Editing an antibody Fv against a DUF86 domain-containing protein

The target, a DUF86 domain-containing protein: MKKERTCKMFIEDIIVSINKIEEYIKDFSYEKFNSNEMVVDAVIRNFEIIGEAVNNIPKEIHDKDNNIPWKEMKGLRNMVLHEYFGIDKSIIWEIANKDLAEVKPKIKLLLKSLK

The starting Fv, numbered sequentially along each chain: VH: QVQLQQSGADLVRPGASVKLSCTASGFTFIRGGVHWVKQRPEQGLEWIGRIFSLLRWPKYAPKFQDKATLTADTSSNTAYLQLSSLTSEDTAVYYCGRLLRKSSWGQGTTLTVSS VL: DIVMTQSQKLMSTSVGDRVSITCKASQIVENVVAWYQQKPGQSPKPLIYLASNRNTGVPDRFTGSGSGTDFTLTINNVQSDDLADYFCLQNFGSLLTFGAGTKLELK

The two are predicted to dock like this:
């Protein structure tokens, strides 16, 4: 019960950050995204928030839904170092524009199951 | 300059599994997505999926979700395509590659499934 | 799924001609389209990325155009070395899809 209420807050943080990313890149092409460093930085900041929120969700909650890519989402915080690692911004764009849209309904369903 | 070297041709029996490899060489590690593509004789190209090597985050075309498993080993600069429950329809040439920007393709691996 | 349609499966041409190969997306894909050339027994060779940009080493006689749903690969002054299969690819949608290809051959 206590873990589920605390977990609910982190799951909500994931949804909020996904929604922010969607708003920031609304009507963007990849070329517009790639040339707008402020938006790139804002997306990466929200990747970090998502990764930290996943890190704070207990393993037993992760085990409740195997269709959510928990391990991969936890790794999103590594994108803060994208220039240092030489990561192509196209990866950041694909996660922001495509992968998180597929994840969001799964996260929302999990949130409902904890109420 | 990135070169993609794929594992050699393989002949396997129906029902078996096989693991195909794709190794990047050069000074740049695989920092983008590694894509896998199937081509059968007289048929077009089919996208199997891609994996973000650093994040180890796979994504599959629906047709291949129960057939293919994508993994990556960043220490060896190698991506893998595992195919399970092989049938004659899995007989094909399999390519790994980076698609669209800075595109490069491996030489292909011929897989033959025969009883 | 975004379907990429190459309505011409086979095109006959002569050396020196100008040829246009078309690709139509079932949905808007902006400019996130690539063109590839493939000869028998070889891996695909990249020609065009982002609808209109030539890859390194691709001759100037290859040009790409279009955006949204309608895309064209144009080959000016066709050479015998240009006889191959040509196909488009979109990476705008959540799934990547290829056109079925257009084979270019001599009359």
């Amino acid at each position: 019960m206590k873990k589920e209420r605390t977990c609910k807050m982190f799951i909500e943080d994931i949804i909020v950050s996904i929604n922010k990313i969607e708003e920031y890149i609304k009507d963007f092409s990849y070329e517009k995204f790639n040339s707008n460093e402020m938006v790139v930085d804002a997306v990466i900041r929200n990747f970090e928030i998502i990764g930290e929120a996943v890190n704070n969700i207990p393993k037993e909650i992760h085990d409740k839904d195997n269709n959510i890519p928990w391990k991969e989402m936890k790794g999103l915080r590594n994108m803060v170092l994208h220039e240092y690692f030489g990561i192509d911004k196209s990866i950041i764009w694909e996660i922001a524009n495509k992968d998180l849209a597929e994840v969001k309904p799964k996260i929302k369903l999990l949130l409902k199951s904890l109420k | 300059q990135v070169q993609l070297q794929q594992s050699g041709a393989d002949l396997v029996r129906p029902g078996a599994s096989v693991k195909l490899s794709c190794t990047a060489s050069g000074f740049t590690f695989i920092r983008g997505g590694v894509h896998w593509v199937k081509q059968r004789p007289e048929q077009g190209l089919e996208w199997i999926g891609r994996i973000f090597s650093l994040l180890r985050w796979p994504k599959y075309a629906p047709k291949f979700q129960d057939k293919a498993t994508l993994t990556a080993d960043t220490s060896s600069n190698t991506a893998y395509l595992q195919l399970s429950s092989l049938t004659s329809e899995d007989t094909a040439v399999y390519y790994c590659g980076r698609l669209l920007r800075k595109s490069s393709w491996g030489q292909g691996t011929t897989l033959t499934v025969s009883s | 799924d975004i379907v990429m349609t190459q309505s011409q499966k086979l095109m006959s041409t002569s050396v020196g001609d100008r040829v246009s190969i078309t690709c139509k997306a079932s949905q808007i894909v902006e400019n996130v389209v690539a063109w590839y050339q493939q000869k028998p027994g070889q891996s695909p060779k990249p020609l065009i990325y982002l609808a209109s940009n030539r890859n390194t080493g691709v001759p100037d006689r290859f040009t790409g155009s279009g955006s949204g749903t309608d895309f064209t690969l144009t080959i000016n002054n066709v050479q015998s070395d240009d006889l191959a299969d040509y196909f488009c690819l979109q990476n705008f949608g959540s799934l990547l899809t290829f056109g079925a290809g257009t084979k270019l051959e001599l009359k």

Every structure and binding outcome here is a computational prediction, and none comes from an experiment.

1. Q: Light F92, in CDR-L3, hydrogen-bonds to target K98 through its backbone. Does light F92N make the predicted association less stable? A: Yes, it becomes less stable, and the starting design remains the current lead. The variant has no reliable pose. Asparagine could offer the same backbone bond, so the contacts leave this loss unexplained.

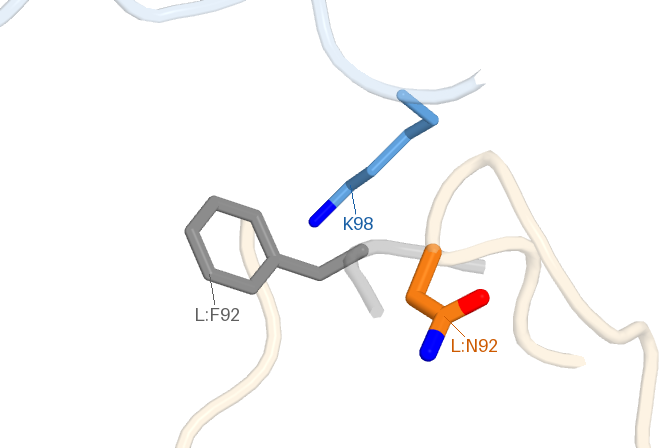
Light F92N beside target K98, with the old side chain gray, the new one orange and the target's residues blue. Only one of the repeated predictions is pictured each time, with dashes for its possible hydrogen bonds; the description keeps to bonds found in a majority of the models.

2. Q: Heavy G32 and G33, in CDR-H1, only graze target I91, while light F92 bonds to target K98. How does heavy G32S + heavy G33Y + light F92V fare against the current lead? A: It is predicted to fare worse and is dropped. No convincing placement emerges. Tyrosine may be too bulky for the space beside target I91, but the three edits cannot be judged separately.

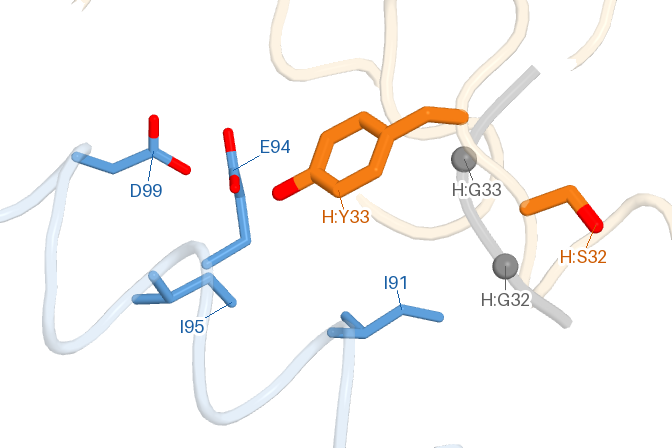
Heavy G33Y and G32S with target I91, E94, I95 and D99.

3. Q: In CDR-H2, heavy F52 rests on target I91, E94 and I95, heavy W57 covers target P69, E72, L76, I95 and D99, and heavy K59 pairs with target E102. Light G93 makes a backbone bond to target K98. Can heavy F52R + heavy W57I + heavy K59Y + light G93Y out-bind the current lead? A: No, it falls short in the prediction, so the lead stays. Its pose is uncertain. Removing two aromatic contacts and a salt bridge together plausibly takes away too much support.

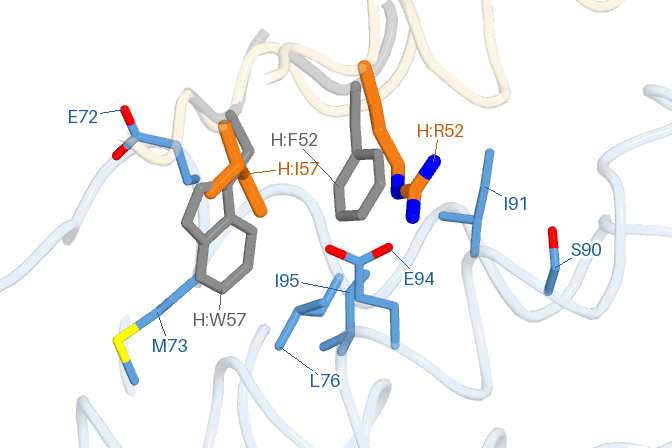
Heavy W57I and F52R, laid onto the earlier design's pose, with target E72, M73, L76, S90, I91, E94 and I95.

4. Q: Heavy R56, in CDR-H2, just brushes target E72. How would binding shift with heavy R56G? A: It is predicted to strengthen, and this variant becomes the current lead. Glycine is equally marginal against target E72, while heavy R31 gains contact with target I87. The arginine apparently contributed little, and glycine may let the loop settle more comfortably between heavy L55 and W57.

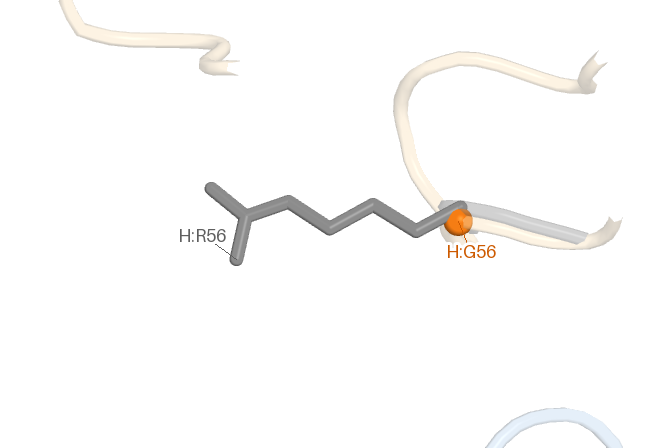
Heavy R56G, with no target residue near enough to be drawn.

5. Q: Heavy T28, in CDR-H1, has no lasting target contact, and light S94, in CDR-L3, hydrogen-bonds to target E102. What does heavy T28N + light S94Q do to affinity? A: It raises predicted affinity, and both edits carry forward. Heavy N28 stays off the target, while light Q94 lies against target K98 and bonds to its backbone. Three contacts disappear elsewhere: heavy R31 with target I87, heavy R98 with target D88, and light F92 with target K98. Glutamine's longer reach may outweigh those losses, though it is not tested alone.

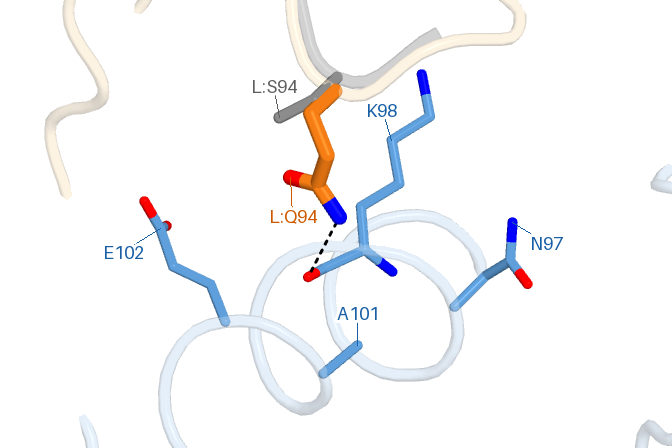
Light S94Q with target N97, K98, A101 and E102.

6. Q: In CDR-H2, heavy L54 touches target I87, and heavy W57 spans target P69, E72, M73, L76, I95 and D99. Light Q94 holds target K98. Does heavy L54Y + heavy W57L + light Q94R make the association less stable? A: Yes, far less stable in the model, and all three edits are discarded. There is no trustworthy pose to inspect. Leucine offers less surface than tryptophan, and arginine brings positive charge near target K98, so several causes are possible.

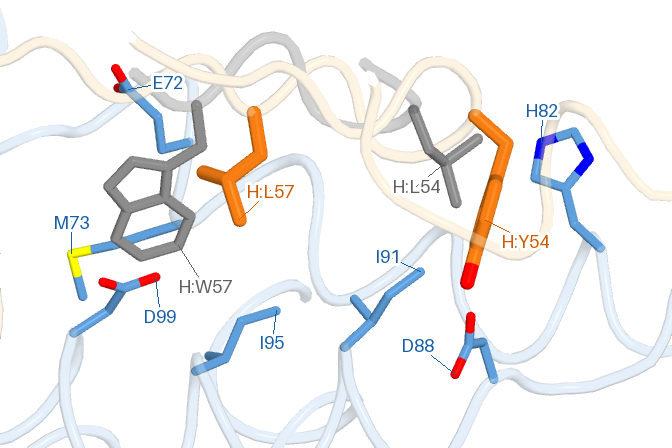
Heavy W57L and L54Y with target E72, M73, H82, D88, I91, I95 and D99.

7. Q: Heavy L54 sits against target I87. How does heavy L54I compare with the current lead? A: It is predicted to fare about equally, and the lead is unchanged. Isoleucine keeps the contact with target I87. Heavy R31 gains a bond to the backbone of target F85, while heavy I30 loses its contact with that residue. The two similarly sized hydrophobic side chains seem interchangeable here.

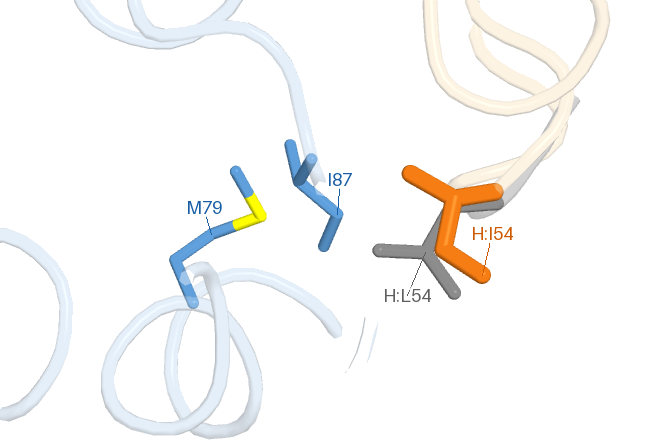
Heavy L54I with target M79 and I87.

8. Q: Heavy W57 lies across target P69, E72, M73, L76, I95 and D99. Can heavy W57L alone out-bind the current lead? A: No, its predicted binding falls far short, and tryptophan stays. The variant cannot be placed with confidence. Hydrophobicity alone appears insufficient: the broad indole ring reaches across a patch that leucine probably cannot cover. This edit could by itself account for step 6.

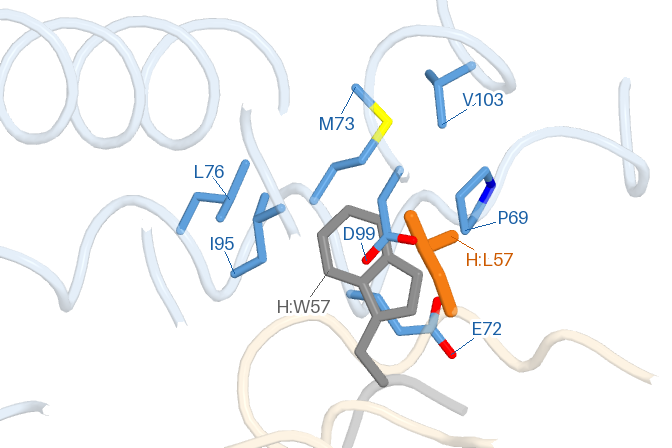
Heavy W57L with target P69, E72, M73, L76, I95, D99 and V103.

9. Q: Heavy G32 grazes target I91, and light N91, in CDR-L3, bonds to target K98 through both backbone and side chain. How would binding shift with heavy G32S + light N91T? A: It is expected to strengthen, making this the current lead. Heavy S32 lightly meets target D88 and I91, and light T91 keeps only the backbone bond. Heavy L100 now touches target E94, while heavy R50 loses its salt bridge to that residue. These trades do not clearly explain the gain, but the asparagine's side-chain bond looks dispensable.

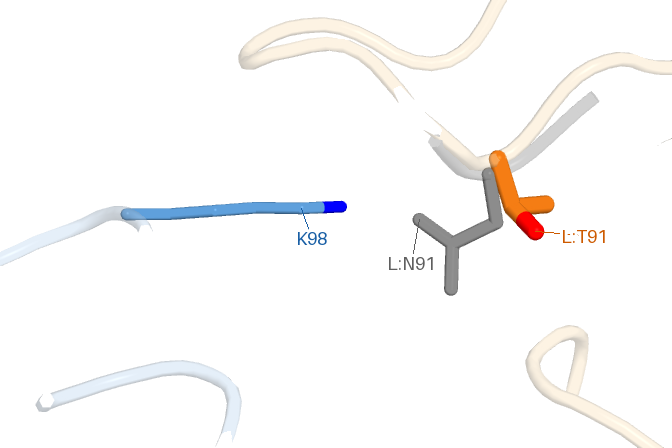
Light N91T beside target K98.

10. Q: Heavy I30, in CDR-H1, leans on target F85, and light F92 again has its backbone bond to target K98. What does heavy I30R + light F92A do to affinity? A: It leaves predicted affinity about the same, so neither edit is kept. Heavy R30 and R31 both form salt bridges with target E83, and heavy L54 moves from target I87 to M79 and E83. Light A92 hardly reaches target K98, and the backbone-directed bonds from light Q94 to target K98 and heavy R31 to target D88 vanish. The new charge pairs may simply offset the lost bonds.

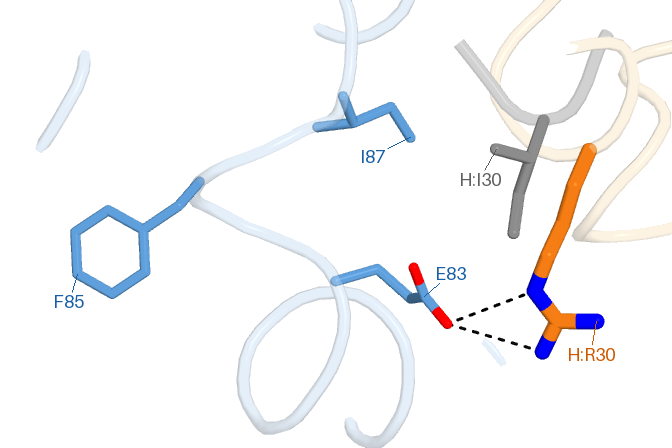
Heavy I30R with target E83, F85 and I87.

11. Q: Heavy G33 skims target I91, heavy L100 in CDR-H3 contacts target E94, and light E30 in CDR-L1 has no steady partner. Does heavy G33I + heavy L100G + light E30M make the association less stable? A: Yes, the modelled association is much less stable, and the lead stands. Heavy I33 does fit against target I91 and E94, heavy F52 reaches target D99, and light M30 brushes target S29. However, heavy G100 loses touch with the target, and heavy R31 loses its backbone bond to target D88. Removing the leucine may loosen CDR-H3, though this combination cannot establish that.

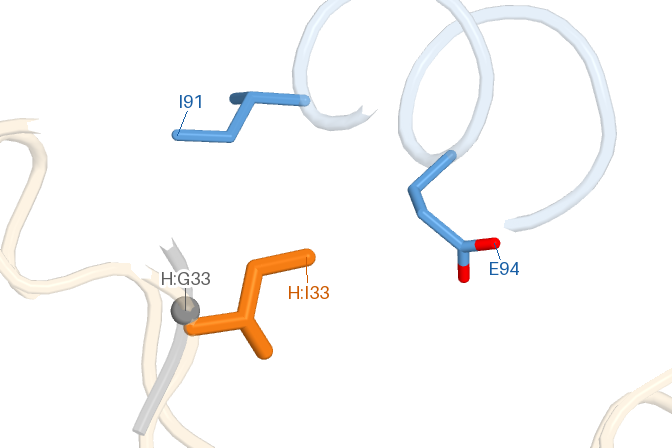
Heavy G33I with target I91 and E94.

12. Q: Heavy I30 rests on target F85, heavy F52 covers target I91, E94 and I95, and light L96 in CDR-L3 makes no persistent contact. How does heavy I30R + heavy F52I + light L96N fare against the current lead? A: It is predicted to fare better and takes over as the lead. Heavy I52 retains target I91 and I95, and light N96 grazes target K98. Heavy R30 and R31 pair with target E83, and heavy K59 regains its bridge to target E102. Heavy L54 trades target I87 for M79, and heavy R31 gives up target D88. Better charge pairing is a plausible reason, although heavy I30R was also part of a tie in step 10.

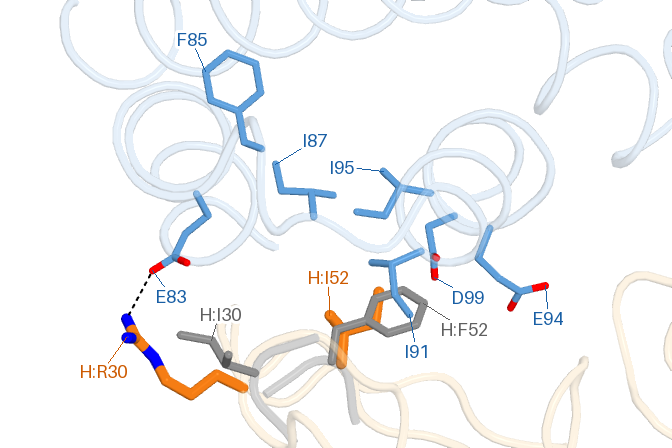
Heavy F52I and I30R with target E83, F85, I87, I91, E94, I95 and D99.

13. Q: Light E30 now sits at the fringe of target S29, and light L95, in CDR-L3, has no stable contact. Can light E30M + light L95S out-bind the current lead? A: No, the prediction is roughly a tie, and the edits are set aside. Light M30 settles against target S29, while light S95 stays clear. Heavy K59 gains contact with target K98, but heavy R101 loses a salt bridge to target E31. These exchanges may cancel out.

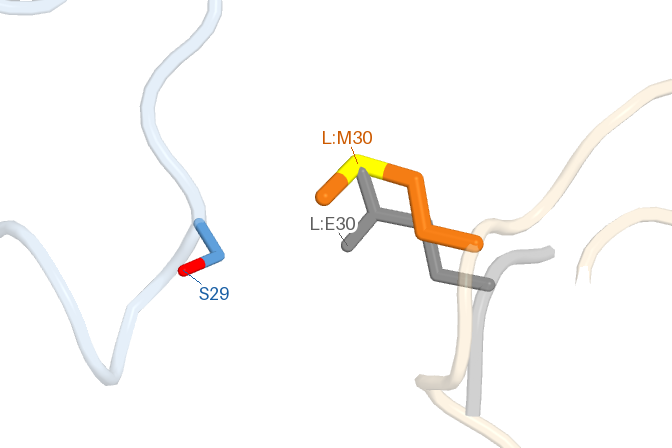
Light E30M beside target S29.

14. Q: Heavy R31 pairs with target E83 and touches G86, heavy G33 grazes target I91, and heavy L54 lies on target M79 and E83. Light N31, in CDR-L1, has no regular contact. How would binding shift with heavy R31K + heavy G33I + heavy L54I + light N31T? A: It is predicted to strengthen, and all four edits enter the current lead. Heavy K31 bonds to the backbone of target G86, heavy I54 keeps the leucine's partners, and light T31 remains off the target. Heavy I33 meets target I91 and E94, and heavy R50 replaces heavy L100 against E94. Filling the space beside the glycine may help, though no edit is isolated. With heavy G33I tolerated here and light E30M in step 13, suspicion for step 11 falls on heavy L100G.

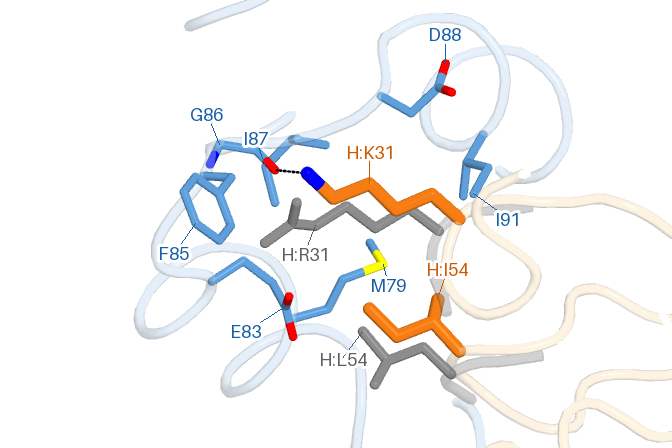
Heavy R31K and L54I with target M79, E83, F85, G86, I87, D88 and I91.

15. Q: Heavy K59 forms a salt bridge with target E102. What does heavy K59P do to affinity? A: It lowers predicted affinity sharply, so lysine stays. No dependable pose is found. Proline removes the positive charge and constrains the backbone close to heavy W57, and either effect could be responsible.

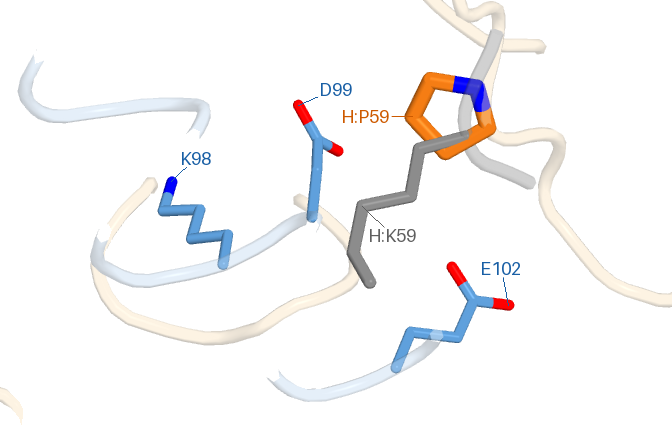
Heavy K59P with target K98, D99 and E102.

The best design overall comes from step 14, with a confidently modelled interface and far better predicted binding than the start. It carries heavy T28N + I30R + R31K + G32S + G33I + F52I + L54I + R56G and light N31T + N91T + S94Q + L96N.

Its sequence: VH: QVQLQQSGADLVRPGASVKLSCTASGFNFRKSIVHWVKQRPEQGLEWIGRIISILGWPKYAPKFQDKATLTADTSSNTAYLQLSSLTSEDTAVYYCGRLLRKSSWGQGTTLTVSS VL: DIVMTQSQKLMSTSVGDRVSITCKASQIVETVVAWYQQKPGQSPKPLIYLASNRNTGVPDRFTGSGSGTDFTLTINNVQSDDLADYFCLQTFGQLNTFGAGTKLELK

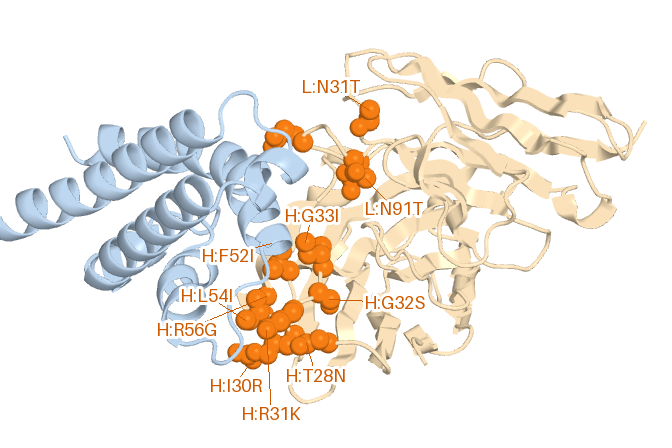
The whole final complex, with the target pale blue, the binder pale orange and the side chains that differ from the start as orange spheres.

For this target, the predictions favor hydrophobic cover on its helices, anchored by tryptophan at heavy 57 across target P69, E72, M73, L76, I95 and D99. Aliphatic side chains suit the neighboring surface: isoleucines at heavy 33 and 52 on target I91, and heavy I54 and L55 on target M79. Glycine is preferred to arginine at heavy 56.

They also favor positive side chains facing the target's acidic residues: heavy R30 with E83, heavy R50 with E94 and D99, heavy K59 with E102, and heavy R101 with E31. Hydrogen bonds complete the modelled interface, from heavy K31 to the target G86 backbone, from the backbones of light T91 and G93 to target K98, and from light Q94 to the target N97 backbone.

The clearest edits to avoid are heavy W57L, heavy K59P and light F92N, each predicted to weaken binding on its own. Heavy G33Y and L100G also warrant caution, though both appear only alongside other edits.